Substitutions in a minibinder against a fungal ricin B lectin domain

The target is a ricin B lectin domain-containing protein from Laetiporus sulphureus 93-53, possibly just one domain of it.

Target sequence: MAIESNTYTIQNAYTHGYITLANANEGTPLTAGSSDSDANAQWKVTVVGNARYKIESIKYSSKFANTGYPGQLQDVVVSKSNVQEFKIVETTTSGQYNIVLTNNDLFWGFDNGEIGTPVTLRQYPTDASNKWIFAKV

The binder is a helical miniprotein of 83 residues, starting as: ELEEALEKLFERYRRGAKKLYLFAKQLSEEDARIVAEVAVQADKEEDYSVFQAFDDYDENNDEELAEELLEKAKERYEEYKKR

Backbone model:
Amino acid sequence: MAIESNTYTIQNAYTHGYITLANANEGTPLTAGSSDSDANAQWKVTVVGNARYKIESIKYSSKFANTGYPGQLQDVVVSKSNVQEFKIVETTTSGQYNIVLTNNDLFWGFDNGEIGTPVTLRQYPTDASNKWIFAKV
Amino acid sequence: ELEEALEKLFERYRRGAKKLYLFAKQLSEEDARIVAEVAVQADKEEDYSVFQAFDDYDENNDEELAEELLEKAKERYEEYKKR
């Protein structure tokens, strides 16, 4: 099922960490947090085209997920005021999604379950740590 | 001069920039200039969405999308002029 425009928490399917943003500075990494109730874990996800989305911080308005263009393997997803669009595509596991670059096949994921670990670009859509659960807030 | 400016855009934005170029070639001279100026300014401002909008454009079959893309380019042009 395609993700509709709404406000979500975004939780890693494997590590269970939530994607958070700690401050409004340009370039601050998106990182793993343990709580879904803090506004820093809430994201306005907006459809902008065919399976393409912009992902904006609720707590820090006008800060968007961004990897640069083109992104490279192991790059960190950061926040910037400039918009970048990503594809969000359901995996073969219902309710779990990949977040992937539009210009290459690199996927958001966590390397480990530690709080504070950054979201990085990873290679395989089938890796459980590259799958995400979007829960409406 | 235009082709020199677009060379970096082709390397950086690949499919999106190529599709934007093919789109612009089908336009009037004035509209093509507007699209080209938008592309140059978008790269300067790292406004990637301008190029991402063209990733799925099929210059042979997408008349309805082409109309939307031109309208958005003109809106972005006016926005950039305000800056």

The site on the target is mostly loops, comprising N50, G68 to P70, N82 to E85, T102 and N103, with R52, N66 and K80 on strands. All structures and binding effects here are computed, not measured. Each variant is made from the best design so far, the template, and compared with it.

The first variant carries E46D in a binder loop and Q52I in helix 4. Neither original residue has assignable contacts, because the starting design has no reliable placement on the target. The predicted verdict is an impaired binder. The variant cannot be placed reliably either, so contacts offer no explanation. The starting design remains the template.

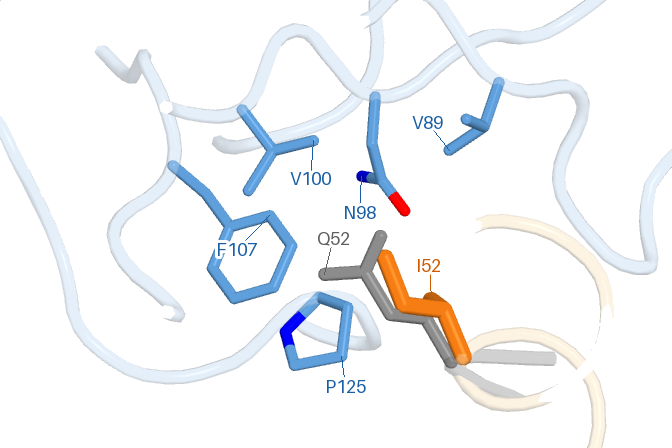
Q52I near target V89, N98, V100, F107 and P125, with the old binder laid onto the new pose, the old side chain gray, the new one orange and target residues blue. The close-ups each come from a single predicted structure, whose polar contacts are dashed; some don't hold up in repeat predictions, and the text doesn't count them.

D55E lengthens an acidic side chain in binder helix 4, again with no known partners. For the binder in complex with the target, this is predicted to be an affinity-enhancing change. A defined pose appears, in which E55 hydrogen-bonds to target Y69 and T102 and rests against T102. The extra methylene probably brings the carboxylate within reach. This variant becomes the template.

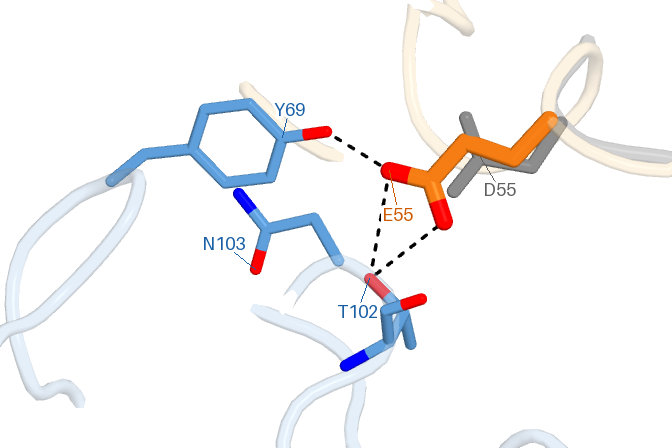
D55E beside target Y69, T102 and N103.

Y48W enlarges a ring in binder helix 4 that lies against target G68, Y69 and Q84. The substitution decreases the binder's computed affinity. Tryptophan covers the same residues, and binder F51 and E55 gain packing against target Y69, so the contacts do not explain the loss. The template keeps Y48.

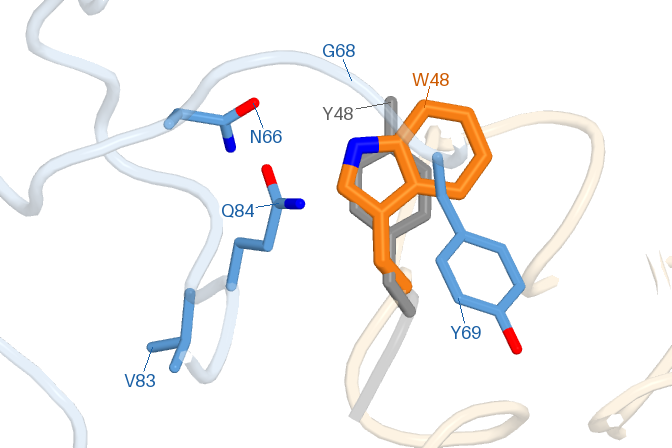
Y48W beside target N66, G68, Y69, V83 and Q84.

Y13R replaces a tyrosine in binder helix 1 that leans on target Y69. In this variant, the modelled bond with the target is weaker than in the template. R13 hydrogen-bonds to the backbone of target Y69 and shifts its packing to P70. Binder E55 gains packing against target Y69, while binder D56 moves its salt bridge from target K87 to R52. These contacts may not repay the lost aromatic packing. The template is unchanged.

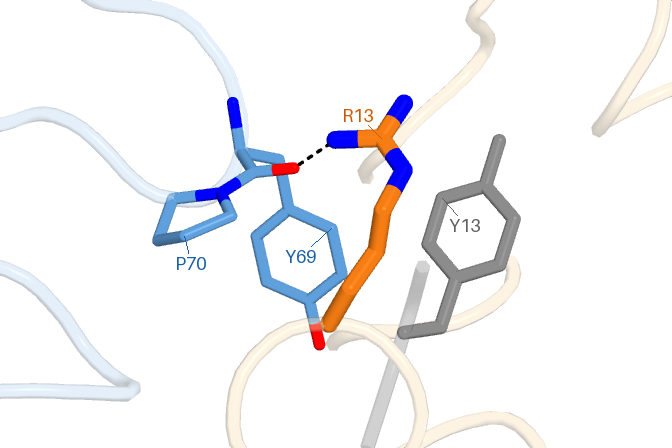
Y13R beside target Y69 and P70.

Consider R14L, Q52N, E55D and D56E. In the binder's loops, R14 rests on target P70, and D56 bonds to target N50 and K87. Binder Q52 lies against target Y69 and E85, hydrogen-bonding to the E85 backbone and T102, while binder E55 bonds to target Y69 and T102. Relative to the template, predicted affinity is greatly lowered. No dependable pose remains. Shortening binder residues 52 and 55 could put their partners out of reach, though no substitution is isolated. None is kept.

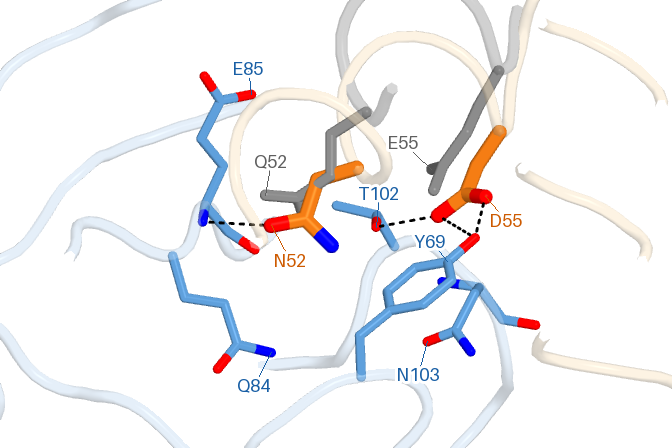
Q52N and E55D beside target Y69, Q84, E85, T102 and N103.

The next entry pairs V40I with Y48W. Binder V40, in helix 3, has no persistent target contact, while Y48 covers target G68, Y69 and Q84. The computed verdict is an impaired binder. Its placement becomes uncertain, leaving the cause unresolved, and the template stands.

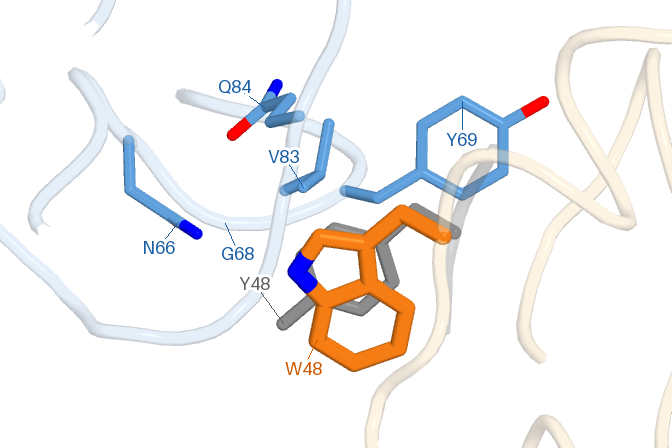
Y48W beside target N66, G68, Y69, V83 and Q84.

F51Y adds a hydroxyl to a ring in binder helix 4 that makes no lasting target contact. In the modelled complex, this is an affinity-reducing change. Tyrosine finds no regular partner either, so the contacts give no reason. The template keeps F51.

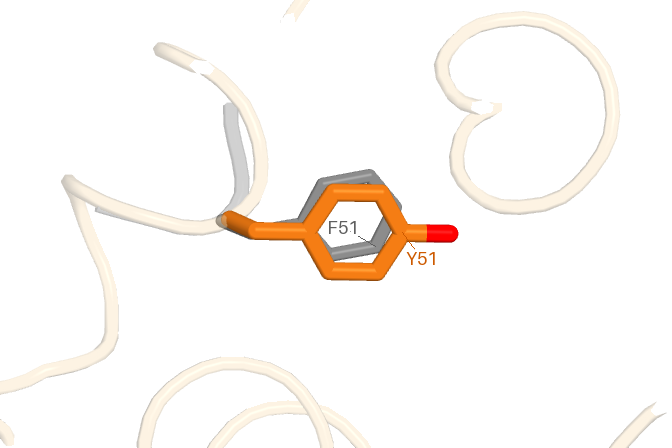
F51Y, with no target residue close enough to draw.

R12M, E45D, E46P and D56A come together. Binder R12, in helix 1, grazes target Y69. Binder E45, in helix 3, hydrogen-bonds through its backbone to target N82, which E46 brushes from a binder loop. Binder D56 bonds to target N50 and K87. These changes sharply decrease the binder's predicted affinity. The pose is no longer clear. Proline may distort the loop, and alanine cannot make the polar contacts of D56, but their shares are unknown. The set is dropped.

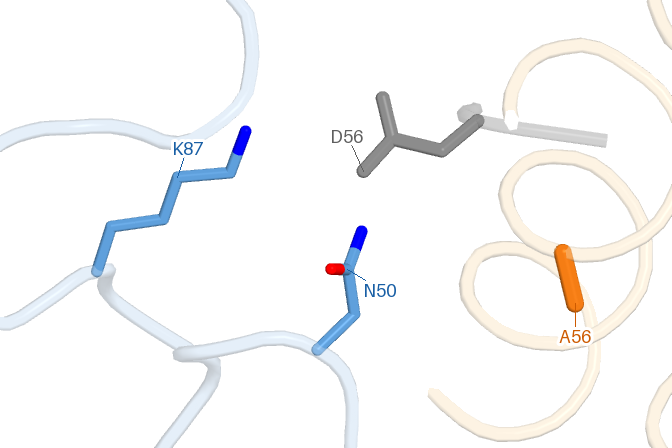
D56A near target N50 and K87, with the variant laid onto the template's pose.

Y13W and S49K alter the binder's helix 1 contact with target Y69 and its helix 4 contact with target E85. In this variant, binding is expected to be far weaker than in the template. The binder has no settled position, and either larger side chain might crowd the interface. Neither is retained.

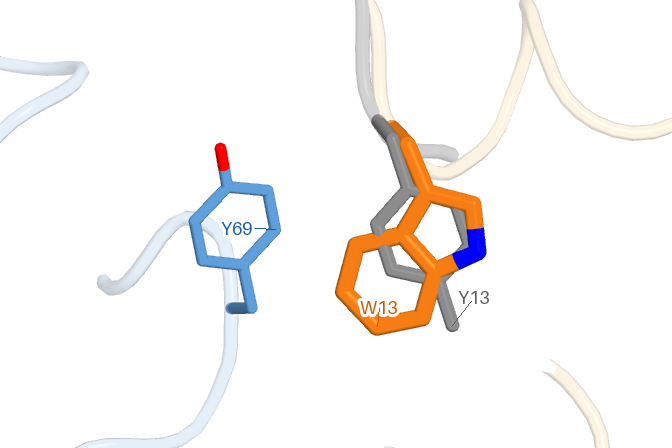
Y13W near target Y69, with the variant laid onto the template's pose.

Consider R14E, E45D, S49A and E55P. The original binder residues meet, respectively, target P70, N82, E85, and both Y69 and T102. Relative to the template, computed affinity is steeply lowered. No trustworthy pose emerges. Proline removes the carboxylate at 55 and may disrupt helix 4, but the other substitutions could contribute. The template stays.

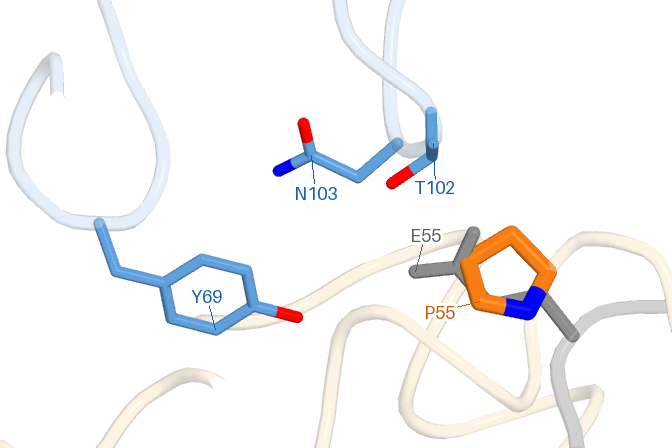
E55P beside target Y69, T102 and N103.

The Y48E entry puts a carboxylate in place of the binder ring that covers target G68, Y69 and Q84. The predicted verdict is a severely impaired binder. The defined pose is lost. This patch probably needs a broad, flat partner, and burying a charge against it would be costly. Y48 remains.

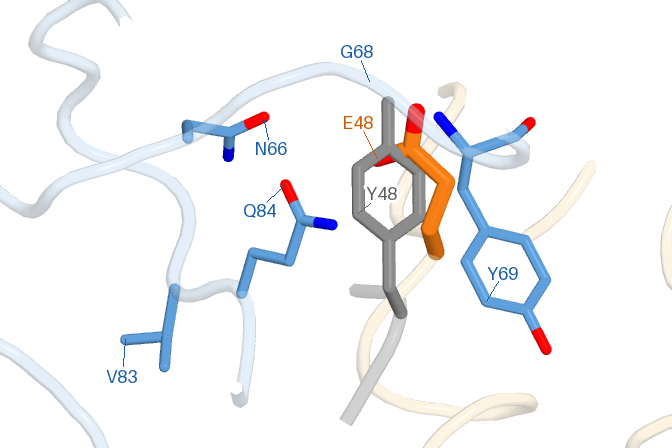
Y48E beside target N66, G68, Y69, V83 and Q84.

Y13Q exchanges a binder ring packed against target Y69 for a flexible amide. For the complex, this is computed to be an affinity-reducing change. Q13 only skims target Y69. Binder F51 and E55 gain packing there, but binder D56 loses its salt bridge to target K87. Thinner coverage of Y69 from position 13 is a plausible cause. The template keeps Y13.

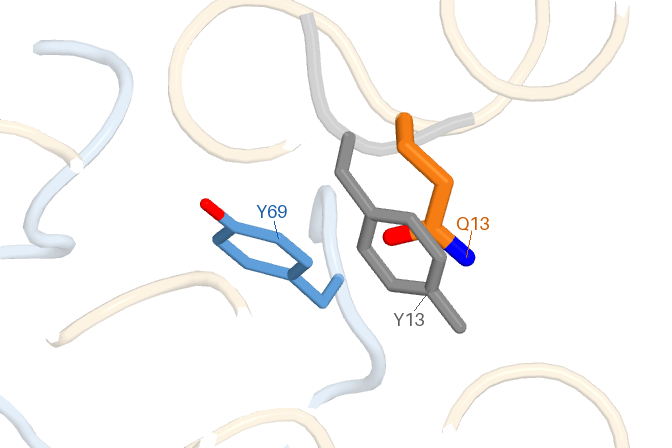
Y13Q beside target Y69.

E45H, Y48L, Q52I and E55A change the binder's backbone partner for target N82, its ring over target G68, Y69 and Q84, and its side chains bonding to target Y69, E85 and T102. Together they greatly decrease its modelled affinity. The placement becomes unreliable. The aliphatic replacements in helix 4 offer neither a flat face nor side-chain hydrogen bonds, a likely cause that cannot be pinned on one position. The template is unchanged.

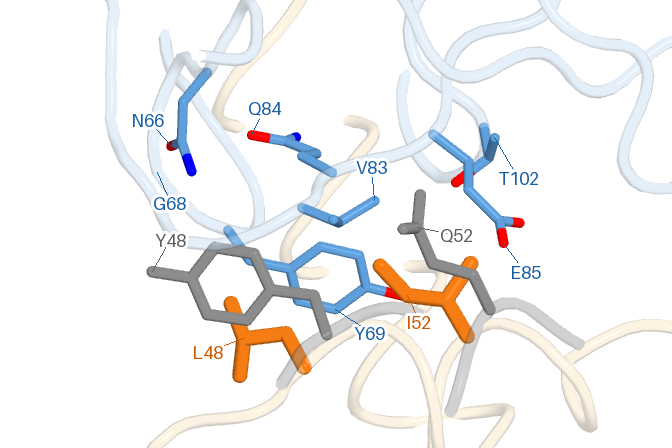
Q52I and Y48L near target G68, Y69, Q84, E85 and T102, with the variant laid onto the template's pose.

N60D alters a binder loop residue without sustained target contact. In this variant, predicted binding is about as strong as in the template. Aspartate also has no steady partner, which probably explains why its charge matters little. It is not carried forward.

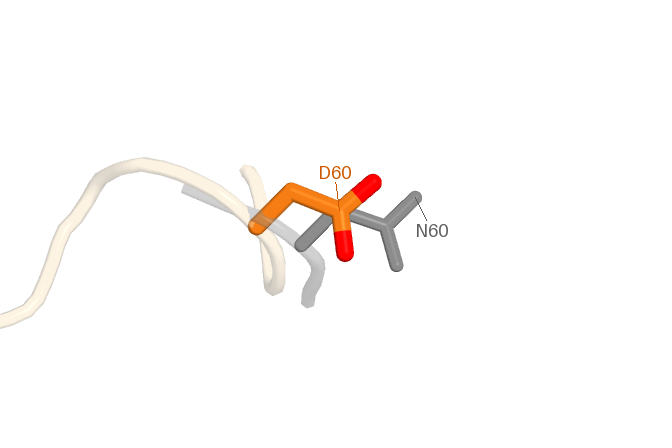
N60D, with no target residue close enough to draw.

Consider F10K and Y13R in binder helix 1, with Y48W and S49T in helix 4. F10 has no regular target contact, Y13 leans on target Y69, Y48 covers target G68, Y69 and Q84, and S49 meets target E85. Relative to the template, predicted affinity is greatly raised.

Binder R13 packs against target Y69, hydrogen-bonds to its backbone, and uses its own backbone to bond to target N103. W48 keeps the ring contacts and adds a hydrogen bond to target N66. T49 reaches target V83 as well as E85, while K10 has no steady partner. The backbones of binder R15 and G16 bond to target N103 and Y69, respectively. Binder E46 gains a salt bridge to target K80, and binder D56 loses its bridge to target K87. Since Y13R and Y48W each lose alone, their value probably depends on the accompanying substitutions, and none can take sole credit. All four enter the template.

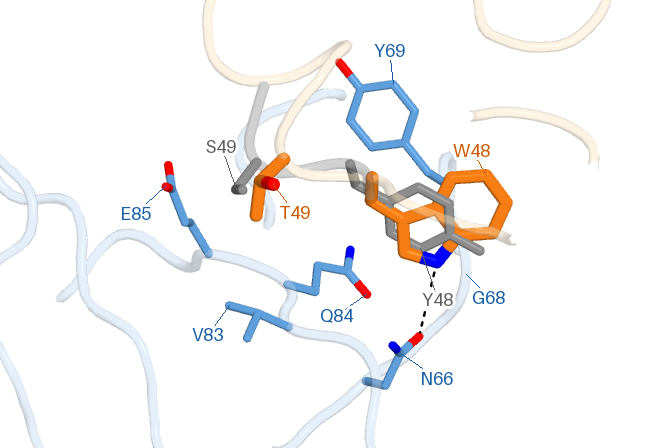
Y48W and S49T beside target N66, G68, Y69, V83, Q84 and E85.

W48E replaces the binder indole that hydrogen-bonds to target N66 and covers G68, Y69 and Q84. The computed verdict is a severely impaired binder. It cannot be placed reliably. As with Y48E, a flexible acid seems unable to stand in for an aromatic face. The template keeps W48.

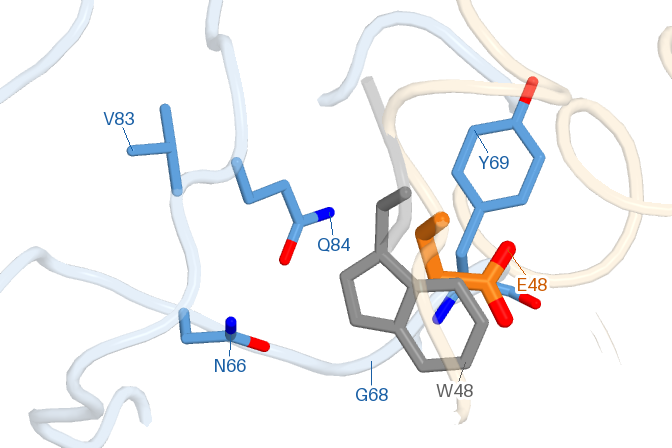
W48E near target N66, G68, Y69, V83 and Q84, with the variant laid onto the template's pose.

R12M, F51L, Q52P and E55Q all alter binder residues around target Y69. R12 brushes it and target P70, while the others pack against it, with Q52 and E55 also hydrogen-bonding to target T102. For the complex, this is predicted to be a strongly affinity-reducing change. No clear pose survives. Proline within helix 4 is a plausible cause, but it is not tested alone. The template stands.

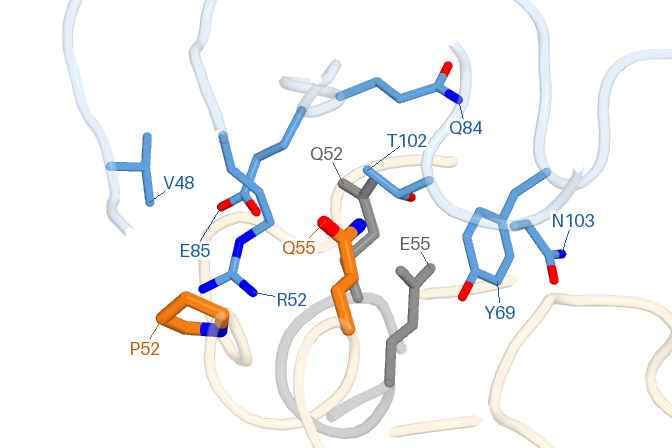
Q52P and E55Q near target R52, Y69, E85, T102 and N103, with the variant laid onto the template's pose.

R12K and Q41E change a binder residue that lightly touches target Y69 and P70 and a helix 3 residue without lasting target contact. Within the binder, the pair increases computed affinity for the target. K12 makes the same glancing contacts and E41 has no steady partner, so local contacts do not explain the gain. Both substitutions are kept.

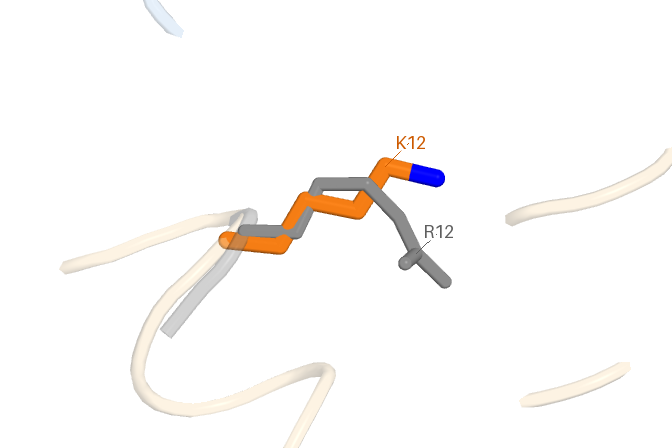
R12K, with no target residue close enough to draw.

This variant is the best overall, carrying F10K, R12K, Y13R, Q41E, Y48W, S49T and D55E. It has a confidently modelled interface and is predicted to bind far better than the start.

Final sequence: ELEEALEKLKEKRRRGAKKLYLFAKQLSEEDARIVAEVAVEADKEEDWTVFQAFEDYDENNDEELAEELLEKAKERYEEYKKR

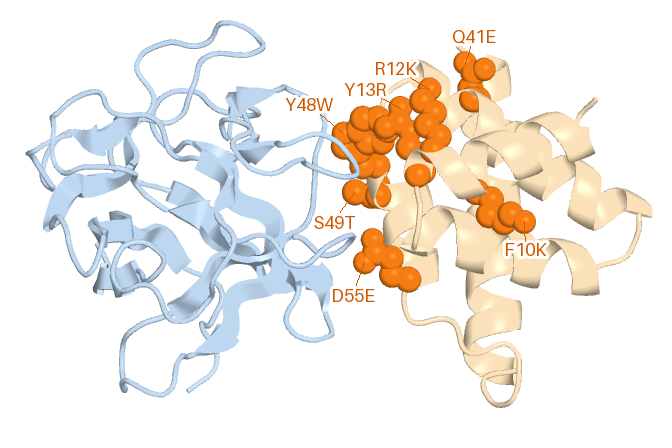
The final complex, with the target pale blue, the binder pale orange and side chains that differ from the start as orange spheres.

The predictions favor a binder that surrounds target Y69, chiefly from helix 4, with a broad aromatic at binder position 48 over target G68, Y69 and Q84. Binder Q52 and E55 supply long polar side chains that reach target T102, and in the final model binder E55 and D56 both form salt bridges with target R52. Phenylalanine suits binder position 51, and a compact threonine at 49 fits against target V83 and E85. Binder residues 13 to 16 hold target Y69, P70 and N103 through packing and backbone hydrogen bonds, while binder E45 and E46 engage target N82 and K80. Arginine at 13 and tryptophan at 48 are favored here only together and alongside binder K10 and T49.

In the binder, the predictions argue against glutamate at 48, the shorter aspartate at 55, glutamine at 13 and tyrosine at 51. Less certainly, because these occur only in combinations, they also disfavor proline at the interface, lysine at 49 and nonpolar side chains at 52 and 55.